# Shaping a nanobody against human ELP6

The surface at issue on Elongator complex protein 6 (ELP6) comprised a helix, the strands beside it and nearby loops. It mixed nonpolar side chains with polar, acidic and basic ones.

Target sequence: MFVELNNLLNTTPDRAEQGKLTLLCDAKTDGSFLVHHFLSFYLKANCKVCFVALIQSFSHYSIVGQKLGVSLTMARERGQLVFLEGLKSAVDVVFQAQKEPHPLQFLREANAGNLKPLFEFVREALKPVDSGEARWTYPVLLVDDLSVLLSLGMGAVAVLDFIHYCRATVCWELKGNMVVLVHDSGDAEDEENDILLNGLSHQSHLILRAEGLATGFCRDVHGQLRILWRRPSQPAVHRDQSFTYQYKIQDKSVSFFAKGMSPAVL

Starting nanobody: QVQLVESGGGLVQAGGSLRLSCAASGRTFSSYAMAWFRRAPGKEREFVAAISRSGGSTFYTDSVKGRFTISRDHAKNTVSLQMNSLRPEDTAVYYCAADTSGWYTVELDEYDYWGQGTRVTVSA

The two are predicted to dock like this:
């Protein structure tokens, strides 16, 4: 996990709020460092983690995790981490001669648009243990990334329904947390991306948006991070805060430079 | 850089209609979520309506639902607010705002660019 990001979010693994959805978003830059941050953060918080990795391999996350001070291999071996590797499974699911049930069976033409098996996988992975003692602090779902579902032909409504069911189970029922990444295409003609981003933003209590710089490349600044604190479902209060920082990604850390509060002043 | 210029404000009787327009300058209007806020005399700015960058998603504060319609025209780089069945409590300075994230929010702190405002007065 990145210590400087924890400082900006005023949190540590032992103090994190529960029952929350965090939206990670990137525009014209690679925001994947945020996924690695939260993966290592919740593993260090002794949480049960279900990680739905739709593009990158287990090796990819394991290499970065090691730089951030976590062993994904050990976490998986001790049952802390349940990892679904979408790319590795895709060929088997699509071309399997026997039609066995699979969390990713929506890849089959006959199951297109049906995310219920993926939801059931998440629910099973994070269900409470019947023993009398809690082994894990709380459950966490991470998804990297939901834009892949749109690229595979899922509608934004189907993806939002999937997230709604996960949120009701993981956040509300189990008092756990969710973190999801969505790529912002920046294309006004991409209605499905737009609907997904806006729909998720209304359900999220924290939004982290990594943006490319307007001036392009700068050796000392790699992008801009916007942090929005929200309170979805609070009926009368808009006391959310927005902060913007420039950042530089280094080998094992990310540095942040204050840009100040939002400039929305009349 | 984006500059926003509102127009279409004025005096109207209760029950009447007005159409506000916001012209945006700059290269990337199509990348922005757009919103209308208003500031009644003696009050803070409050959210009125928002539209996503594509126009596929809209949101309204409860007091204007069914009466106001937000729309955008990518060819003209404009966002409009059609205000029907106006009431005296709709009297305010109306501001156009743009957010570069491409999705909207009710939080005024999220909007990067603002217009100068256009005054709407609704007489009884």

Residues are numbered sequentially along each chain, without an antibody numbering scheme, and CDR1 to CDR3 are the nanobody's variable loops. All structures were predictions, and each outcome was inferred from a computed score rather than measured. Every step modified the best design so far, called the incumbent.

## 1. Ser52→Leu/Asp99→Tyr/Trp103→Ile/Tyr104→Leu/Asp109→Ile

Ser52→Leu/Asp99→Tyr/Trp103→Ile/Tyr104→Leu/Asp109→Ile fared as poorly as the start by the score. These substitutions, the first in CDR2 and the rest in CDR3, removed two negative charges and added aliphatic side chains. Neither design could be placed reliably on ELP6, leaving no contacts to compare. The start remained the incumbent.

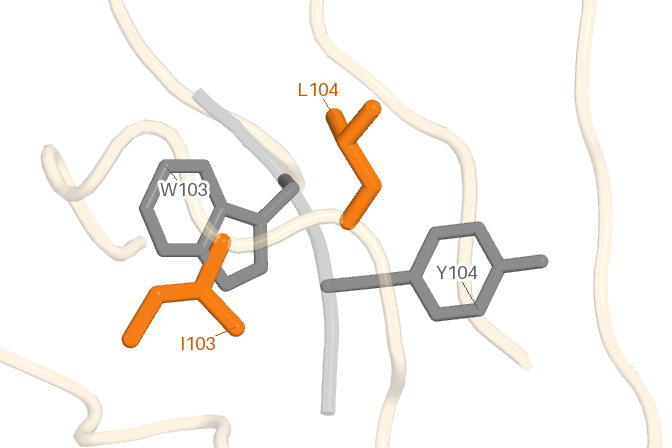
Trp103→Ile/Tyr104→Leu, with the old binder overlaid on the new pose, old side chains in gray and new ones in orange; target residues, otherwise blue, are too distant to appear. In every panel, a dashed line is a polar contact in that particular model; the text counts only contacts that most of the models share.

## 2. Ser57→Tyr/Ser101→Glu/Trp103→Phe/Thr105→Leu/Leu108→Pro

Ser57→Tyr/Ser101→Glu/Trp103→Phe/Thr105→Leu/Leu108→Pro outperformed the start in silico and became the incumbent. A defined complex emerged, with Tyr57 of CDR2 lying against Asn198 and Gly199 of the target helix, where glycine's lack of a side chain plausibly left room for a ring.

In CDR3, Phe103 met the target's nonpolar Cys25, Leu197 and Ile207. The binder's Glu101 formed a salt bridge with target Arg226, though it also lay near the like-charged target Glu211. Further along the loop, Leu105 grazed target Leu228, and Pro108 made no lasting contact. The aromatic contacts looked useful, but no single substitution could be credited.

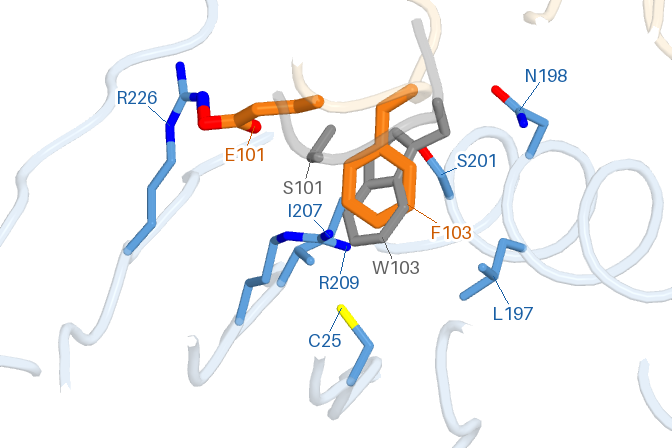
Trp103→Phe/Ser101→Glu, shown with target Cys25, Leu197, Ile207, Arg209 and Arg226.

## 3. Gly56→Asp/Glu101→Ser

Gly56→Asp/Glu101→Ser was predicted to weaken binding and was dropped. Gly56 of CDR2 had brushed target Glu191, Asp194 and Ile195, so an aspartate there may have been repelled by the acids. Serine at binder position 101 also could not keep the salt bridge to target Arg226. The variant's placement was uncertain, and this step could not separate the two effects.

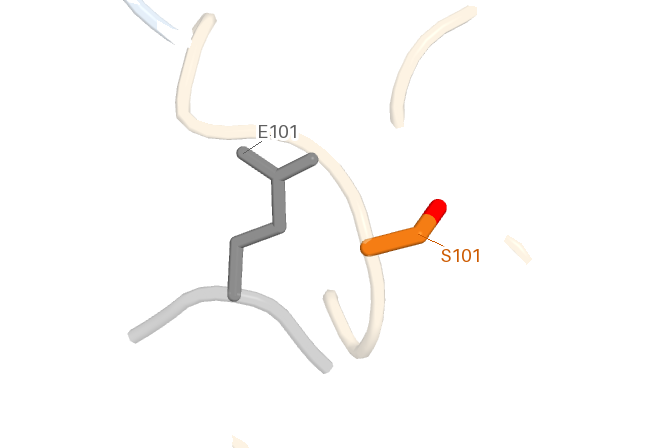
Glu101→Ser, with the old binder overlaid on the new pose and no target residue near enough to draw.

## 4. Tyr57→Trp/Glu101→Ser

With Tyr57→Trp/Glu101→Ser, the nanobody underperformed in silico, and the incumbent stood. No trustworthy complex was obtained. The larger indole may have fitted poorly where the binder's Tyr57 had rested on target Asn198 and Gly199, although the salt bridge to target Arg226 was removed at the same time.

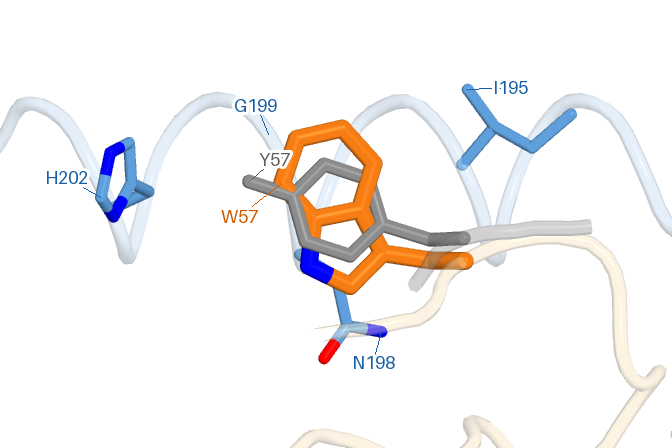
Tyr57→Trp beside target Ile195, Asn198, Gly199 and His202.

## 5. Glu101→Ser/Leu105→Met/Val106→Thr

Glu101→Ser/Leu105→Met/Val106→Thr was computed to be favorable, and all three CDR3 substitutions were carried forward. Ser101 gave up the salt bridge but still lay against target Arg226, gained a backbone hydrogen bond with target Arg209 and placed no charge near target Glu211. Met105 pressed more fully on target Leu228, while Thr106, like valine, only skimmed target Asp240.

Elsewhere, the binder's Phe103 reached target Leu23, and its Arg53 lost contact with target Ala188. The salt bridge was evidently dispensable here, which cast suspicion on the binder's Asp56 and Trp57 in the preceding steps.

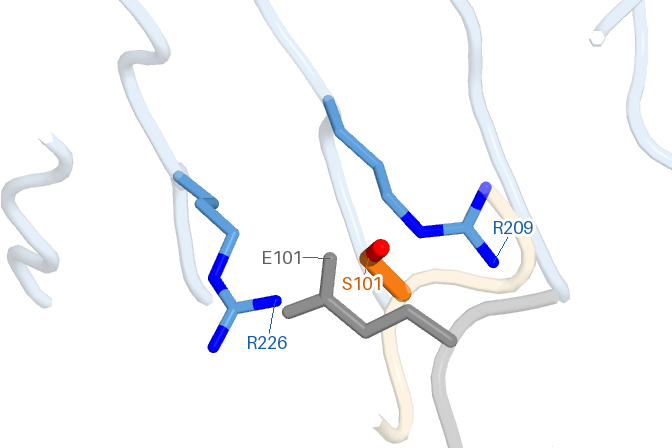
Glu101→Ser with target Arg209 and Arg226.

## 6. Gly56→Glu/Met105→Leu/Thr106→Ile

Gly56→Glu/Met105→Leu/Thr106→Ile was far inferior by the score and was not kept. The nanobody lost its defined position. Once again an acid had replaced its Gly56 beside target Glu191 and Asp194, making repulsion or crowding a reasonable guess. The CDR3 substitutions, at sites facing target Leu228 and Asp240, could also have contributed.

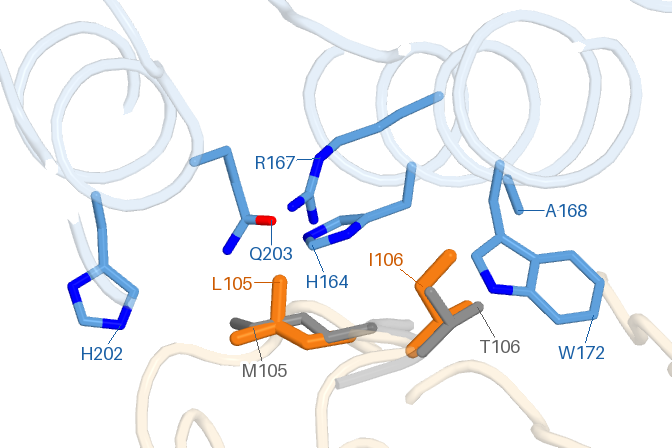
Met105→Leu/Thr106→Ile, with the old binder overlaid on the new pose, near target His164, Arg167, Trp172, His202 and Gln203.

## 7. Phe59→Ile/Gly102→Glu

The Phe59→Ile/Gly102→Glu variant was predicted to bind much more weakly, so the incumbent held. Phe59 of CDR2 had leaned on target His202, and Gly102 of CDR3 had made a backbone hydrogen bond with target Asn198. Losing the flat ring or adding a charged side chain so near the helix could each explain why no reliable arrangement remained.

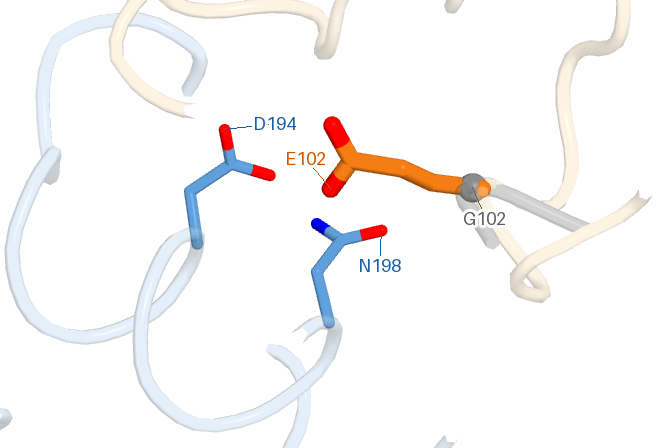
Gly102→Glu beside target Asp194 and Asn198.

## 8. Gly102→Leu

Gly102→Leu was computed to be strongly unfavorable and was discarded. This substitution alone was enough to leave the complex unresolved, and it added no charge. The backbone hydrogen bond with target Asn198 probably required a close approach, or a loop conformation, that glycine allowed and a bulky residue did not.

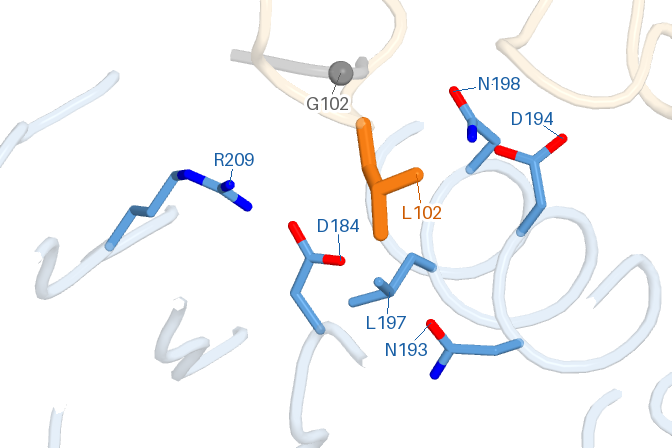
Gly102→Leu among target Asp184, Asn193, Asp194, Leu197, Asn198 and Arg209.

## 9. Met105→Leu/Thr106→Leu

Met105→Leu/Thr106→Leu was predicted to strengthen binding greatly, giving a new incumbent. The leucines' own contacts hardly explained this: Leu105 lightly touched target Arg226, Leu228 and Arg230, and Leu106 grazed target Arg230 and Asp240.

Their CDR3 neighbors changed more. Phe103 left target Leu23, Cys25 and Leu197 for Asn198 and Leu228, and the binder's Tyr104 settled against target Arg230. The pair may thus have acted by reseating the loop. Leu105 had also appeared in step 6, so it was unlikely to have caused that loss alone.

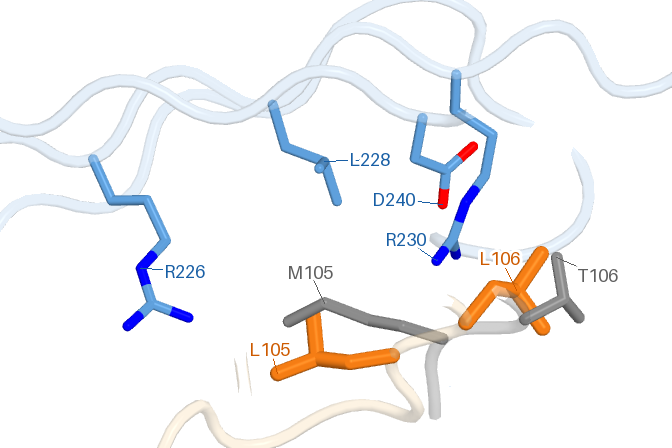
Met105→Leu/Thr106→Leu with target Arg226, Leu228, Arg230 and Asp240.

## 10. Tyr57→Ser/Leu106→Tyr

Tyr57→Ser/Leu106→Tyr underperformed badly in silico and was set aside. Serine could not cover target Asn198 and Gly199 as the CDR2 ring had, while tyrosine added bulk near target Arg230 and Asp240. Without a dependable model of the complex, either explanation remained possible.

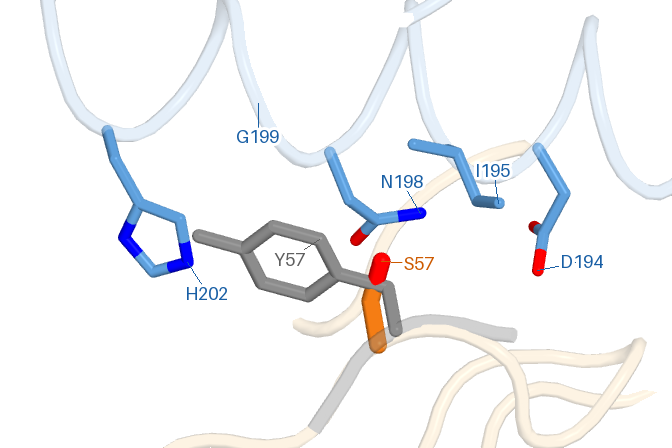
Tyr57→Ser beside target Asp194, Ile195, Asn198, Gly199 and His202.

## 11. Ser31→Arg/Leu106→Val

By the score, Ser31→Arg/Leu106→Val was markedly inferior, leaving the incumbent in place. Ser31 of CDR1 had made no persistent contact, whereas arginine brought a positive charge near target Lys28. The binder's Val106 kept leucine's faint contacts with target Arg230 and Asp240. Repulsion was the visible liability, but the shorter, β-branched valine might also have altered CDR3.

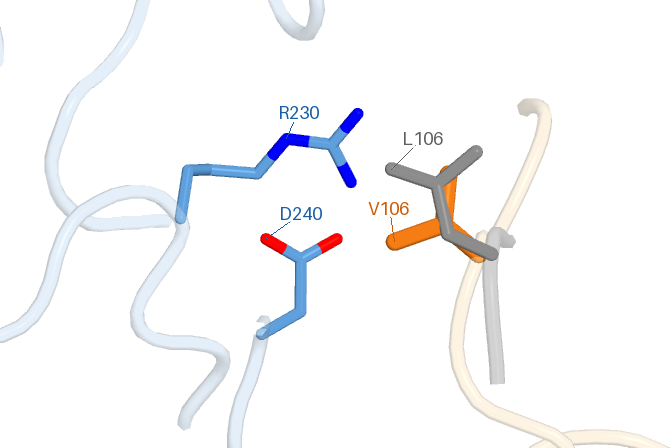
Leu106→Val with target Arg230 and Asp240.

## 12. Phe103→Tyr/Leu105→Met

Phe103→Tyr/Leu105→Met was predicted to weaken binding sharply and was not retained. Tyr103 still met target Asn198, Ser201 and Ile207, but both substituted residues lost touch with target Leu228. The binder's Tyr104 shifted its packing from target Arg230 to Asn198, and its Glu107 approached the like-charged target Asp240.

A new salt bridge from binder Asp109 to target Arg239 did not compensate. The added hydroxyl may have suited the partly nonpolar site poorly, although Met105 also undid part of step 9.

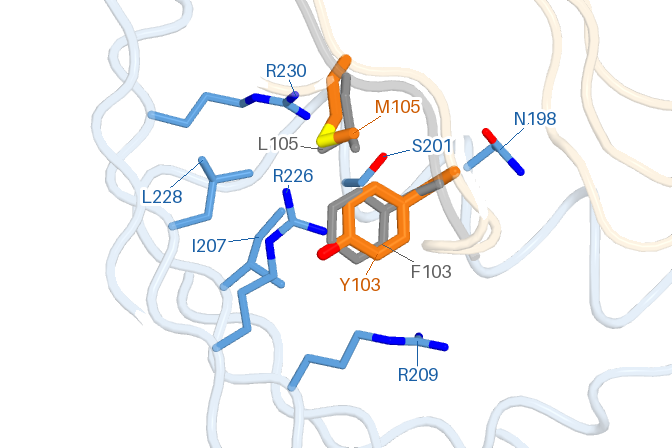
Phe103→Tyr/Leu105→Met among target Asn198, Ser201, Ile207, Arg226, Leu228 and Arg230.

## 13. Glu107→Tyr

Glu107→Tyr was computed to be highly unfavorable, and the glutamate stayed. This CDR3 residue had lain against target Arg239 and Asp240, forming a salt bridge with the arginine. Tyrosine packed against and hydrogen-bonded to Asp240 but lost Arg239.

The binder's Phe103 also moved from target Asn198 and Leu228 to Cys25, Leu197 and Arg209, and its Tyr104 stopped packing against target His202. The charge pair therefore seemed to anchor the whole loop.

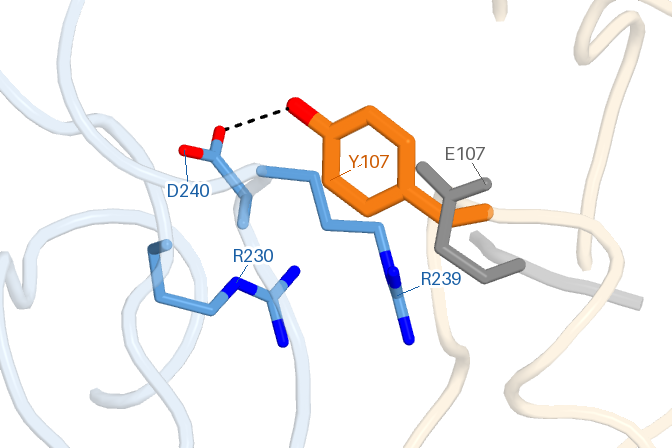
Glu107→Tyr with target Arg230, Arg239 and Asp240.

## 14. Ser31→Arg/Tyr57→Thr/Leu106→Val

Ser31→Arg/Tyr57→Thr/Leu106→Val gave a nanobody predicted to bind far more weakly, and the incumbent was unchanged. It repeated step 11 while also removing the CDR2 ring from target Asn198 and Gly199. Unlike that earlier variant, it could not be positioned with confidence, suggesting that threonine was a poor stand-in for Tyr57.

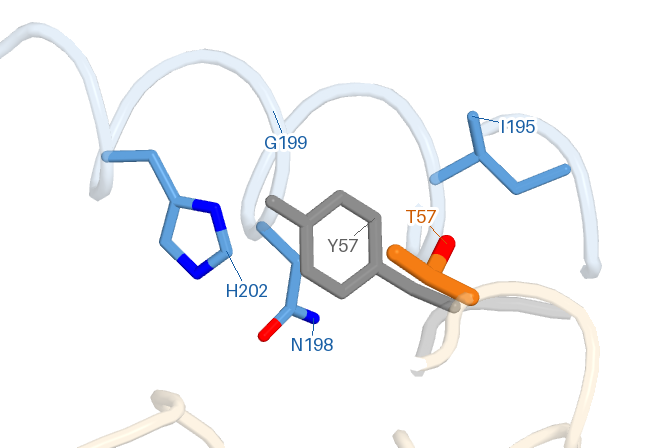
Tyr57→Thr beside target Ile195, Asn198, Gly199 and His202.

## The resulting design and what ELP6 favored

The best design came from step 9 and was far superior to the start by the score, although its modelled interface was only moderately confident. It carried Ser57→Tyr/Trp103→Phe/Thr105→Leu/Val106→Leu/Leu108→Pro, position 101 having returned to serine.

Final nanobody: QVQLVESGGGLVQAGGSLRLSCAASGRTFSSYAMAWFRRAPGKEREFVAAISRSGGYTFYTDSVKGRFTISRDHAKNTVSLQMNSLRPEDTAVYYCAADTSGFYLLEPDEYDYWGQGTRVTVSA

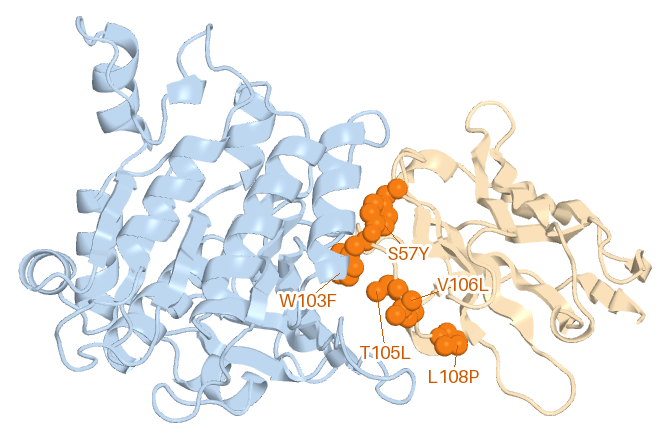
The final complex, with ELP6 in pale blue, the nanobody in pale orange and side chains that differ from the start as orange spheres.

In CDR2, the predictions favored tyrosine at position 57, against target Asn198 and Gly199, with Phe59 on target His202. The binder's Ser52 and Ser54 hydrogen-bonded to target Asp194, and its Arg53 paired with target Asp184 and Asp194, though none of these was tested alone.

In CDR3, they favored Ser101 and Gly102 for backbone hydrogen bonds, Phe103 against target Ile207 and Leu228, and Tyr104 against target His202 and Arg230. Leucines at binder positions 105 and 106 were favored as a pair despite little direct contact. Position 107 called for an acid to meet target Arg239, which framework Glu44 also engaged.

The clearest things to avoid, by prediction, were bulk at binder position 102 and trading Glu107 for tyrosine. Evidence from combined substitutions also argued against an acid at 56, arginine at 31, tyrosine at 103, and either a larger ring or a small polar side chain at 57.